How do you grip a surface that is both greasy and charged? The target here is a guanylate cyclase domain-containing protein from Clostridium, and the helices at this site set glutamates beside leucines, valines and methionines. A binder has to cover nonpolar surface without leaving buried charges short of partners.

The target sequence: MKNYTALIIDLKRSRSYSVEDRNSIQNFIITVIEELNEVFSGSLAKNVEFSGGDEVQGLFLTPEAAYLYFRMFCMLIFPVEIRAGIGVGEWL

The starting binder, a nanobody: DVQLVESGGGVVQPGGSLRLSCVASGYSFSDYFAGWYRQAPGKEREKVAHILDDELTDYADSAKGRFTISRDESKNTVYLQMNSLRPEDTAAYYCRARNLYTHEKYWGQGTLVTVSS

Predicted structure:
């Protein structure tokens, strides 16, 4: 049984965003995720991706990689607001 | 019009050191997510190191403890200090940059590092 570090990112969205703006933000975030998944490819157990709604998830081999990915992600997506959790769990 | 030019490659013995430089023209590295990749003959290009905003650095496992990425804004240069070089480090080394605002990506032409007895 292996323990991985999960990164879960909740993207805060404002009621002031139009449907077009929300789609544009999602597309932008996808490009950032694709770049970082390439950068962290040796550290990912499961690529970071949208899991539904406003949530992005990924699995990392170590907590250190998850924290670094998260910090880079936050800087690259500025000014989009987020909320995140990092935890260790069993891979299913 | 952005160009990335690498330099500092060469031939060294195992255990030796080299410092690679990547100089950008036409744009400042303070606006870039920058990194180094390498490609050995017959292998796919692989990550070596990345740097964002002087504080956030990331290294491939093969580079940790031996290589250091850094940048010098006054010279618009990103460096890769390579210590304790091994024959497995033999490769063409490429500078890569992604503009933080436009997200355009750039590659240098590469500099060759050969580690052999």

All structures and binding outcomes here are computed predictions, with nothing measured at the bench. Residues are numbered sequentially along each chain, not by an antibody convention, and substitutions are always in the binder.

Problem: Binder Leu52, in the CDR2 loop, rests against target Met72 and Met75. Does L52F hurt binding?

Solution: Yes, predicted binding suffers. The variant has no reliable pose, so crowding by the larger ring is only a guess.

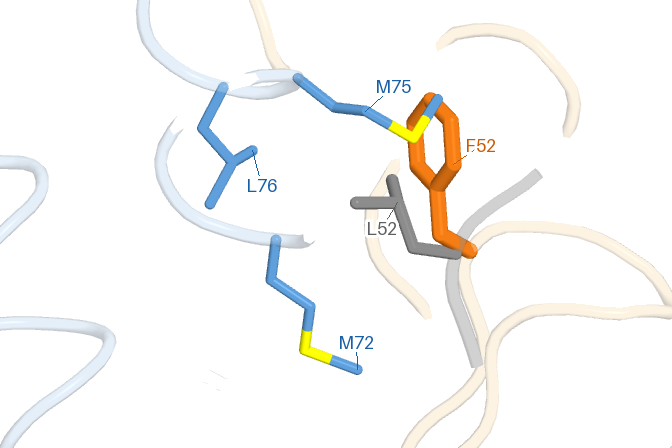
L52F laid onto the earlier pose, with the old side chain gray, the new one orange, and target Met72, Met75 and Leu76 blue. Dashes in these pictures mark polar contacts in a single prediction; a bond that most other predictions lack is treated as absent in the text.

Problem: Binder Asp58, also in CDR2, lies against target Leu68. How does D58G alter the interaction?

Solution: The computed interaction is greatly diminished, and the binder cannot be placed with confidence. Glycine removes the side chain and loosens the backbone, and either could matter.

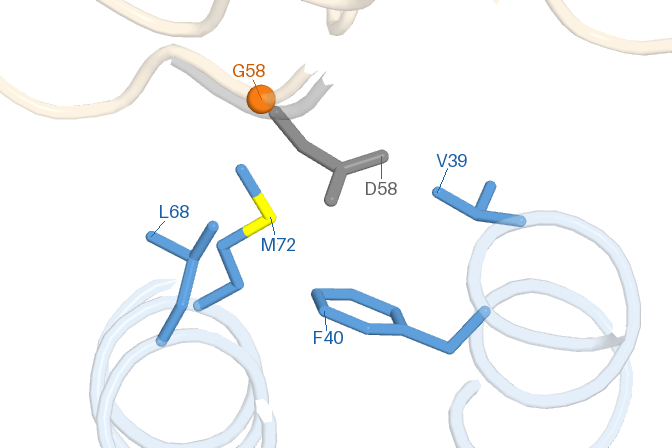
D58G laid onto the earlier pose, near target Val39, Phe40, Leu68 and Met72.

Problem: Asp53 in CDR2 touches target Met75. Should D53Y be avoided?

Solution: Yes, predicted binding drops. An aromatic ring often suits methionine, but no trustworthy pose emerges to explain the loss here.

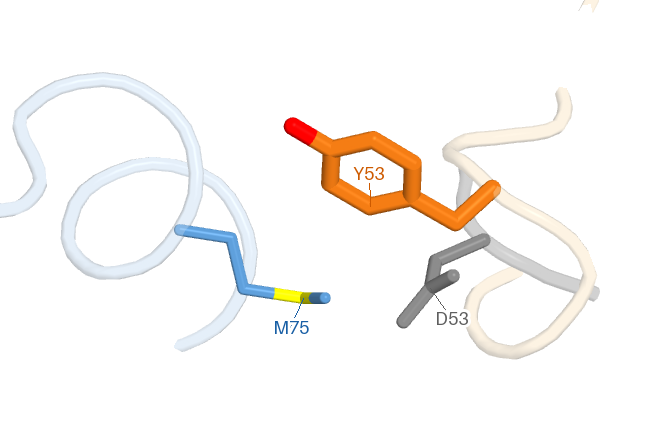
D53Y beside target Met75.

Problem: Leu100, in the binder's CDR3 loop, only grazes target Leu76. Does the L100P variant hold on as well as before?

Solution: No, it is predicted to hold on less well. Its placement is uncertain, though proline may restrict the loop to a less useful shape.

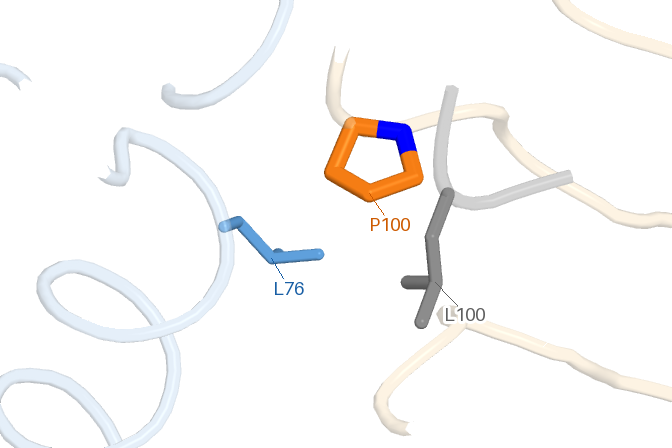
L100P beside target Leu76.

Problem: Binder Leu52 meets target Met72 and Met75, while in CDR3, Arg96 forms a salt bridge with target Glu35 and His103 leans on target Phe28. Would L52M+R96H+H103Y be worth keeping?

Solution: No, modelled binding declines sharply, leaving no dependable pose. Histidine is short and mostly neutral, probably a poor stand-in for arginine, but the blame cannot be assigned to one substitution.

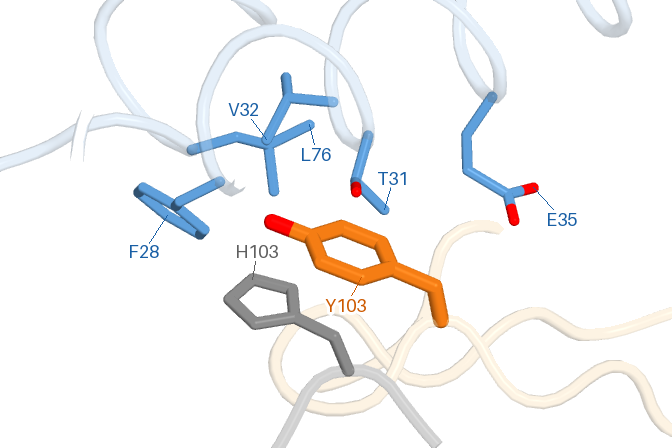
H103Y among target Phe28, Thr31, Val32, Glu35 and Leu76.

Problem: We are still on the starting design, with binder His103 against target Phe28. Does H103G hurt binding?

Solution: No, it is predicted to help, and this becomes the best design so far. Gly103 merely brushes target Thr31, but binder Arg98 and Lys105 gain salt bridges to target Glu34 and Glu38 respectively, and binder Leu100 reaches target Glu35. Arg98 gives up a hydrogen bond to target Thr31, and Phe33 in CDR1 leaves target Leu76. Removing the ring may let CDR3 settle closer to the glutamates.

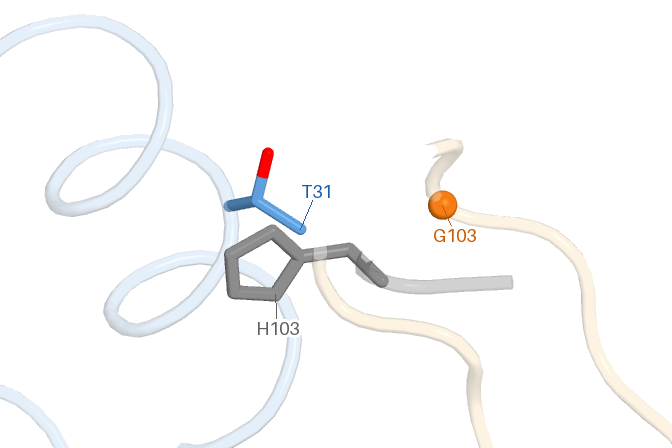
H103G near target Thr31, with the old binder laid onto the new pose.

Problem: With Gly103 in place, Tyr101 in CDR3 sits against target Phe28. How does Y101R alter the interaction?

Solution: It leaves the predicted interaction essentially unaltered, so Tyr101 stays. Arginine also lies against Phe28, suggesting that a ring is not required here. Binder Arg98 loses its bridge to target Glu34 at no evident net cost.

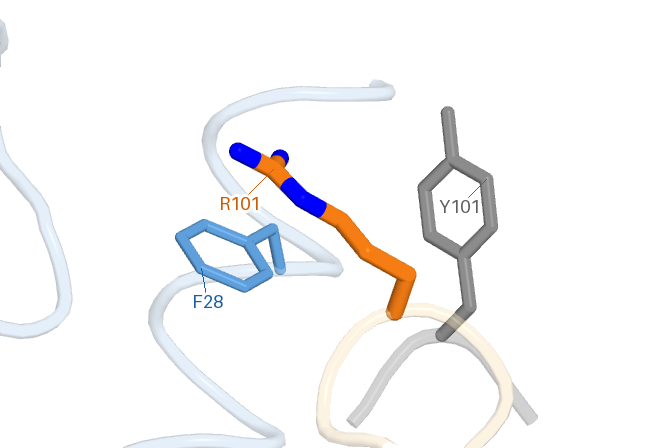
Y101R beside target Phe28.

Problem: Binder Leu100 contacts target Phe28, Glu35 and Leu76, binder Tyr101 shares Phe28, and binder Lys105 pairs with target Glu38. Should L100T+Y101R+K105R be avoided?

Solution: Yes, computed binding drops. Arg105 bridges target Glu35 and Glu38, but Thr100 keeps only Leu76 and Arg101 hardly reaches Phe28. Binder Lys47 also loses its packing against target Val39, and binder Arg98 its bridge to target Glu34. Thinner packing may outweigh the new charge pair.

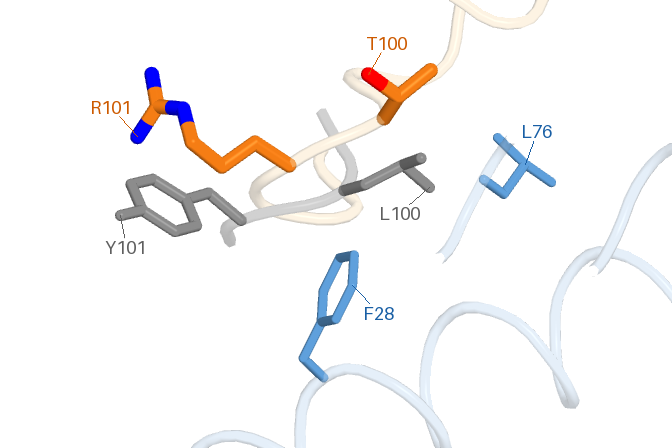
L100T and Y101R near target Phe28 and Leu76, with the old binder laid onto the new pose.

Problem: Arg98 in CDR3 bridges target Glu34, Glu35 and Glu38, and its neighbours Leu100 and Tyr101 both touch target Phe28. Does R98T+L100T+Y101R hold on as well as the best design so far?

Solution: No, its predicted hold is weaker. Thr98 hydrogen bonds to Glu35, Thr100 meets Phe28, and Arg101 skims the surface. The pose shifts, moving binder Phe33 from target Leu36, Val39 and Met72 to Val32 and Leu76. The lost salt bridges are a plausible cause, though this design does not isolate them.

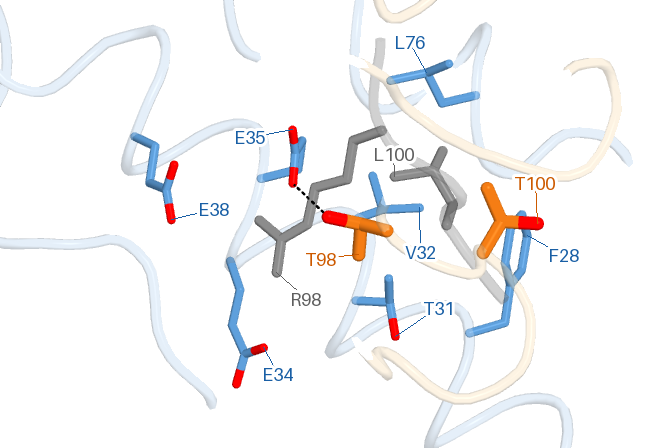
R98T and L100T with target residues including Phe28, Glu34, Glu35 and Glu38.

Problem: Lys105 in CDR3 pairs with target Glu38. Would K105R alone be worth keeping?

Solution: No, predicted binding declines. Arginine makes the same salt bridge, so the contacts do not explain the difference.

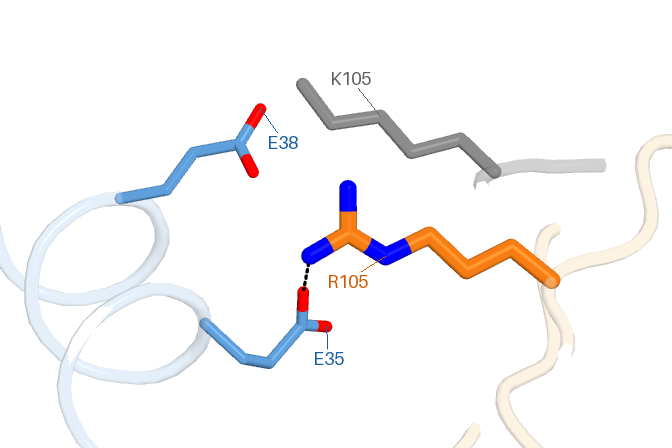
K105R beside target Glu35 and Glu38.

Problem: Binder Asp58 still lies against target Leu68. Does D58Y hurt binding?

Solution: No, modelled binding improves, and Tyr58 joins Gly103 in the best design so far. The tyrosine rests on target Val39 and the pose shifts, with binder Phe33 trading target Leu36, Val39 and Met72 for Val32. In the binder's framework, Tyr37 gains a hydrogen bond to target Glu38, as does Lys47 to target Ser41. An uncharged side chain probably suits this nonpolar patch near acidic residues, while the earlier glycine suggests that removing the side chain altogether is not enough.

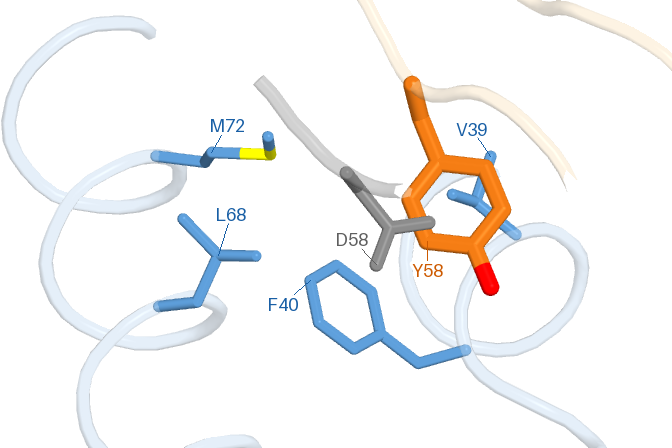
D58Y among target Val39, Phe40, Leu68 and Met72.

Problem: Binder Arg98 now lies along target Thr31, Glu34 and Glu35, with salt bridges to Glu34, Glu35 and Glu38. How does R98T alone alter the interaction?

Solution: The predicted interaction is much weaker. Threonine offers just a hydrogen bond to Glu35, and it apparently lacks the reach and charge to serve the whole cluster.

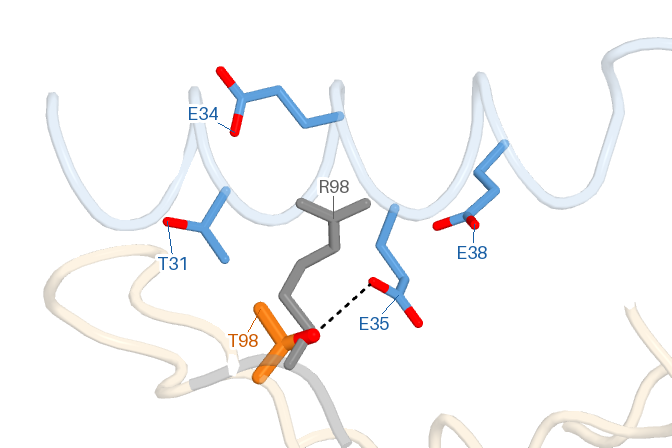
R98T facing target Thr31, Glu34, Glu35 and Glu38.

Problem: In the current pose, binder Leu52 nestles among target Glu35, Leu36 and Leu76. Should L52D be avoided?

Solution: Yes, computed binding falls steeply. The binder adopts a different pose, with Asp52 forming a salt bridge to target Arg13. A carboxylate is probably unwelcome between leucines and next to another acid.

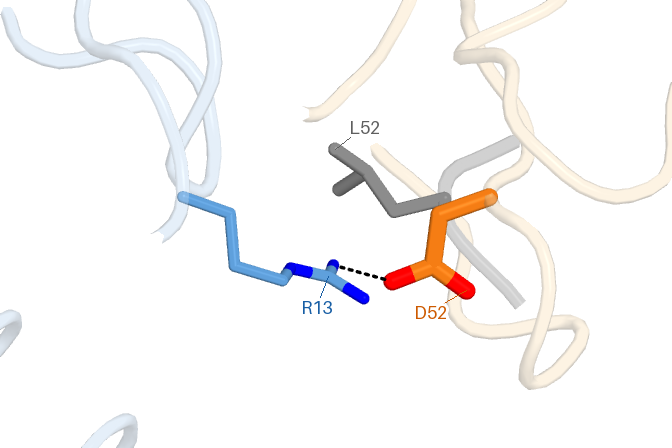
L52D near target Arg13, with the old binder laid onto the new pose.

Problem: Binder Tyr58 rests on target Val39. Does the Y58L variant hold on as well as before?

Solution: Yes, about as well in the prediction, and Tyr58 stays. Leucine touches target Val39, Phe40 and Met72, and binder Lys47 gains a hydrogen bond to the Val39 backbone. The ring seems dispensable, and wider nonpolar contact brings no clear reward.

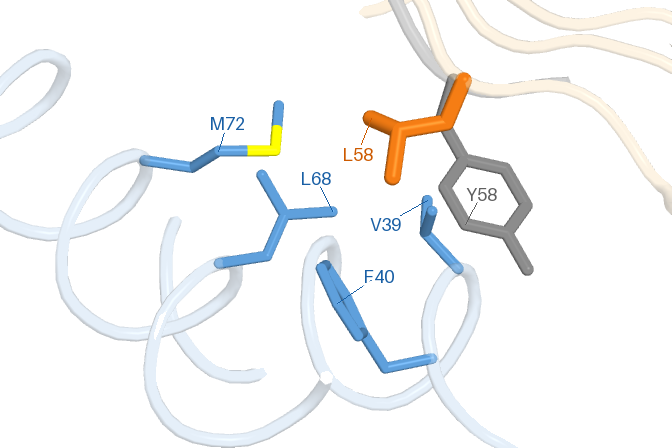
Y58L among target Val39, Phe40, Leu68 and Met72.

Problem: Binder Tyr101 now only skirts target Asn27 and Thr31. Would Y101W be worth keeping?

Solution: Not especially; predicted binding barely changes, and it is not carried forward. Tryptophan reaches target Phe28, but as with arginine, the choice of side chain here seems to matter little.

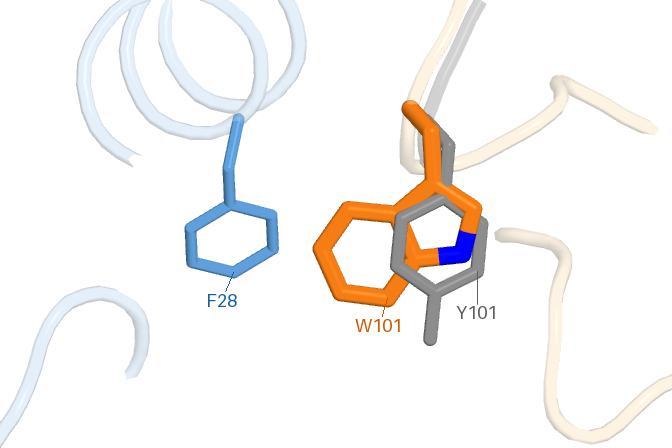
Y101W beside target Phe28.

Problem: Binder Tyr58 touches target Val39. In CDR3, Leu100 meets target Phe28 and makes a backbone hydrogen bond to target Thr31, while Tyr101 grazes target Asn27 and Thr31. Does Y58N+L100T+Y101R hurt binding?

Solution: No, it is predicted to help, and all three enter the best design so far. Asn58 keeps Val39, Thr100 keeps Phe28, and Arg101 stays peripheral. Binder Lys47 gains hydrogen bonds to the backbone of target Glu38 and Val39. A smaller residue at 58 may let the framework approach, but leucine gave a similar Val39 bond without improvement, and no single substitution can take the credit.

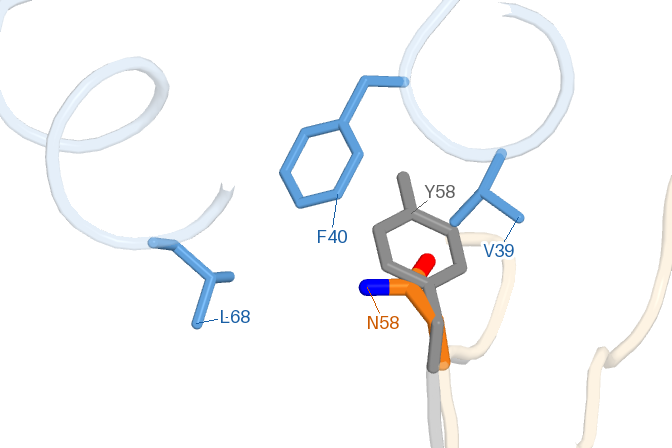
Y58N near target Val39, Phe40 and Leu68.

Problem: In this new background, binder Arg98 still bridges target Glu34, Glu35 and Glu38. How does R98T alter the interaction here?

Solution: The modelled interaction is again greatly diminished. Thr98 manages only a hydrogen bond to Glu35. Binder Lys47 also lets go of target Ser41, and binder Lys105 of target Glu38, so the arginine may steady contacts beyond its own.

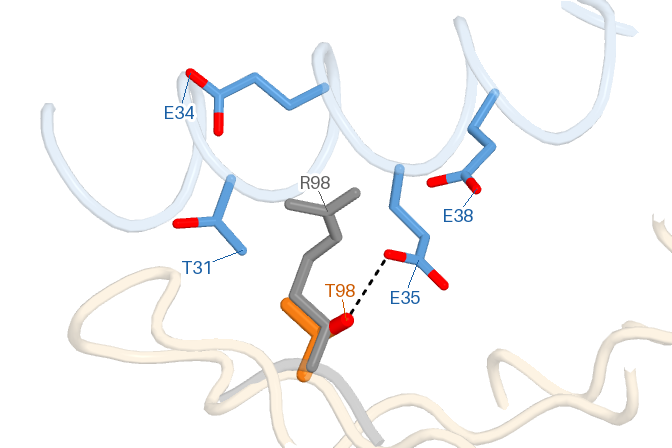
R98T with target Thr31, Glu34, Glu35 and Glu38.

Problem: Besides pairing charges, binder Arg98 presses against target Thr31, Glu34 and Glu35. Should R98Y be avoided?

Solution: Yes, predicted binding drops sharply. Tyrosine contacts target Val32, Glu35 and Leu76 in a shifted pose, where binder Glu55 pairs with target Arg71 and binder Phe33 leaves target Thr31 and Val32. With both a small and a large neutral residue faring badly, positive charge is probably what counts.

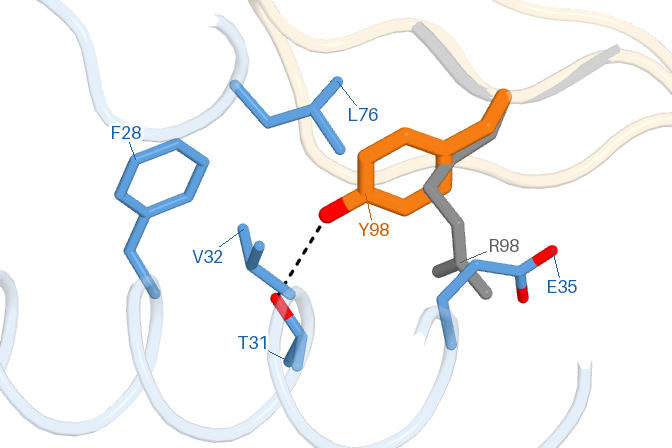
R98Y near target Phe28, Thr31, Val32, Glu35 and Leu76, with the old binder laid onto the new pose.

Problem: Leu56 in CDR2 sits against target Met72, Met75 and Leu76. Does the L56F variant hold on as well as before?

Solution: No, it is expected to hold on less well. Phenylalanine keeps Met75 and Leu76 but loses Met72, and binder Lys47 loses its hydrogen bonds to target Ser41 and the Glu38 backbone. A flat ring may fit this patch less snugly than branched leucine.

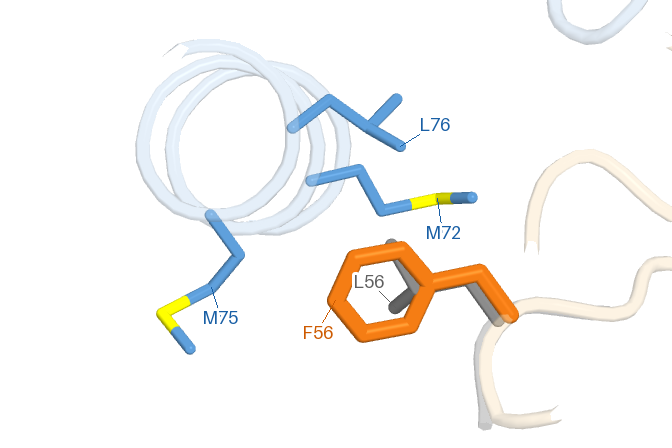
L56F beside target Met72, Met75 and Leu76.

The best design overall carries D58N+L100T+Y101R+H103G. It is predicted to bind far better than the start, although confidence in its modelled interface is only moderate.

Its sequence: DVQLVESGGGVVQPGGSLRLSCVASGYSFSDYFAGWYRQAPGKEREKVAHILDDELTNYADSAKGRFTISRDESKNTVYLQMNSLRPEDTAAYYCRARNTRTGEKYWGQGTLVTVSS

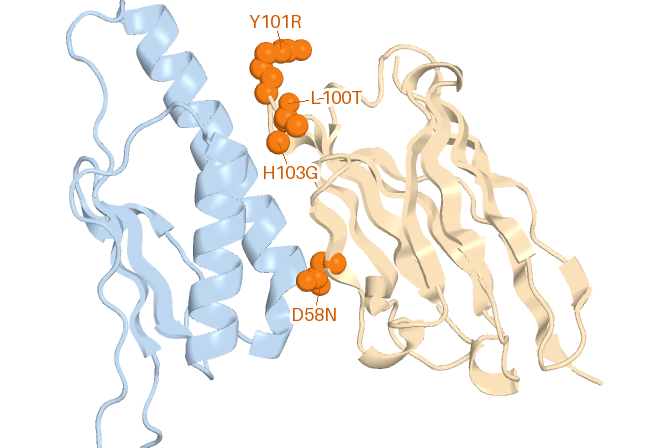
The final complex, with the target pale blue, the binder pale orange, and side chains that differ from the start as orange spheres.

So what does this target want? The predictions favor positive charge facing target Glu34, Glu35 and Glu38. Binder Arg98 has the strongest evidence, supported by Arg96 and by Lys105, where lysine does better than arginine. Over the nonpolar patch of target Leu36, Met72, Met75 and Leu76, they favor leucines at binder positions 52 and 56, with binder Phe33 packed alongside. Framework Tyr37 and Lys47 add hydrogen bonds around target Glu38 to Ser41.

Elsewhere on the binder, the predictions favor an uncharged side chain at 58, against target Val39, and glycine at 103. Position 101 is tolerant, and threonine at 100 is supported only in combination. They argue against a neutral residue at 98, an acid at 52, phenylalanine at 52 or 56 and, at least in the starting design, tyrosine at 53, glycine at 58 and proline at 100.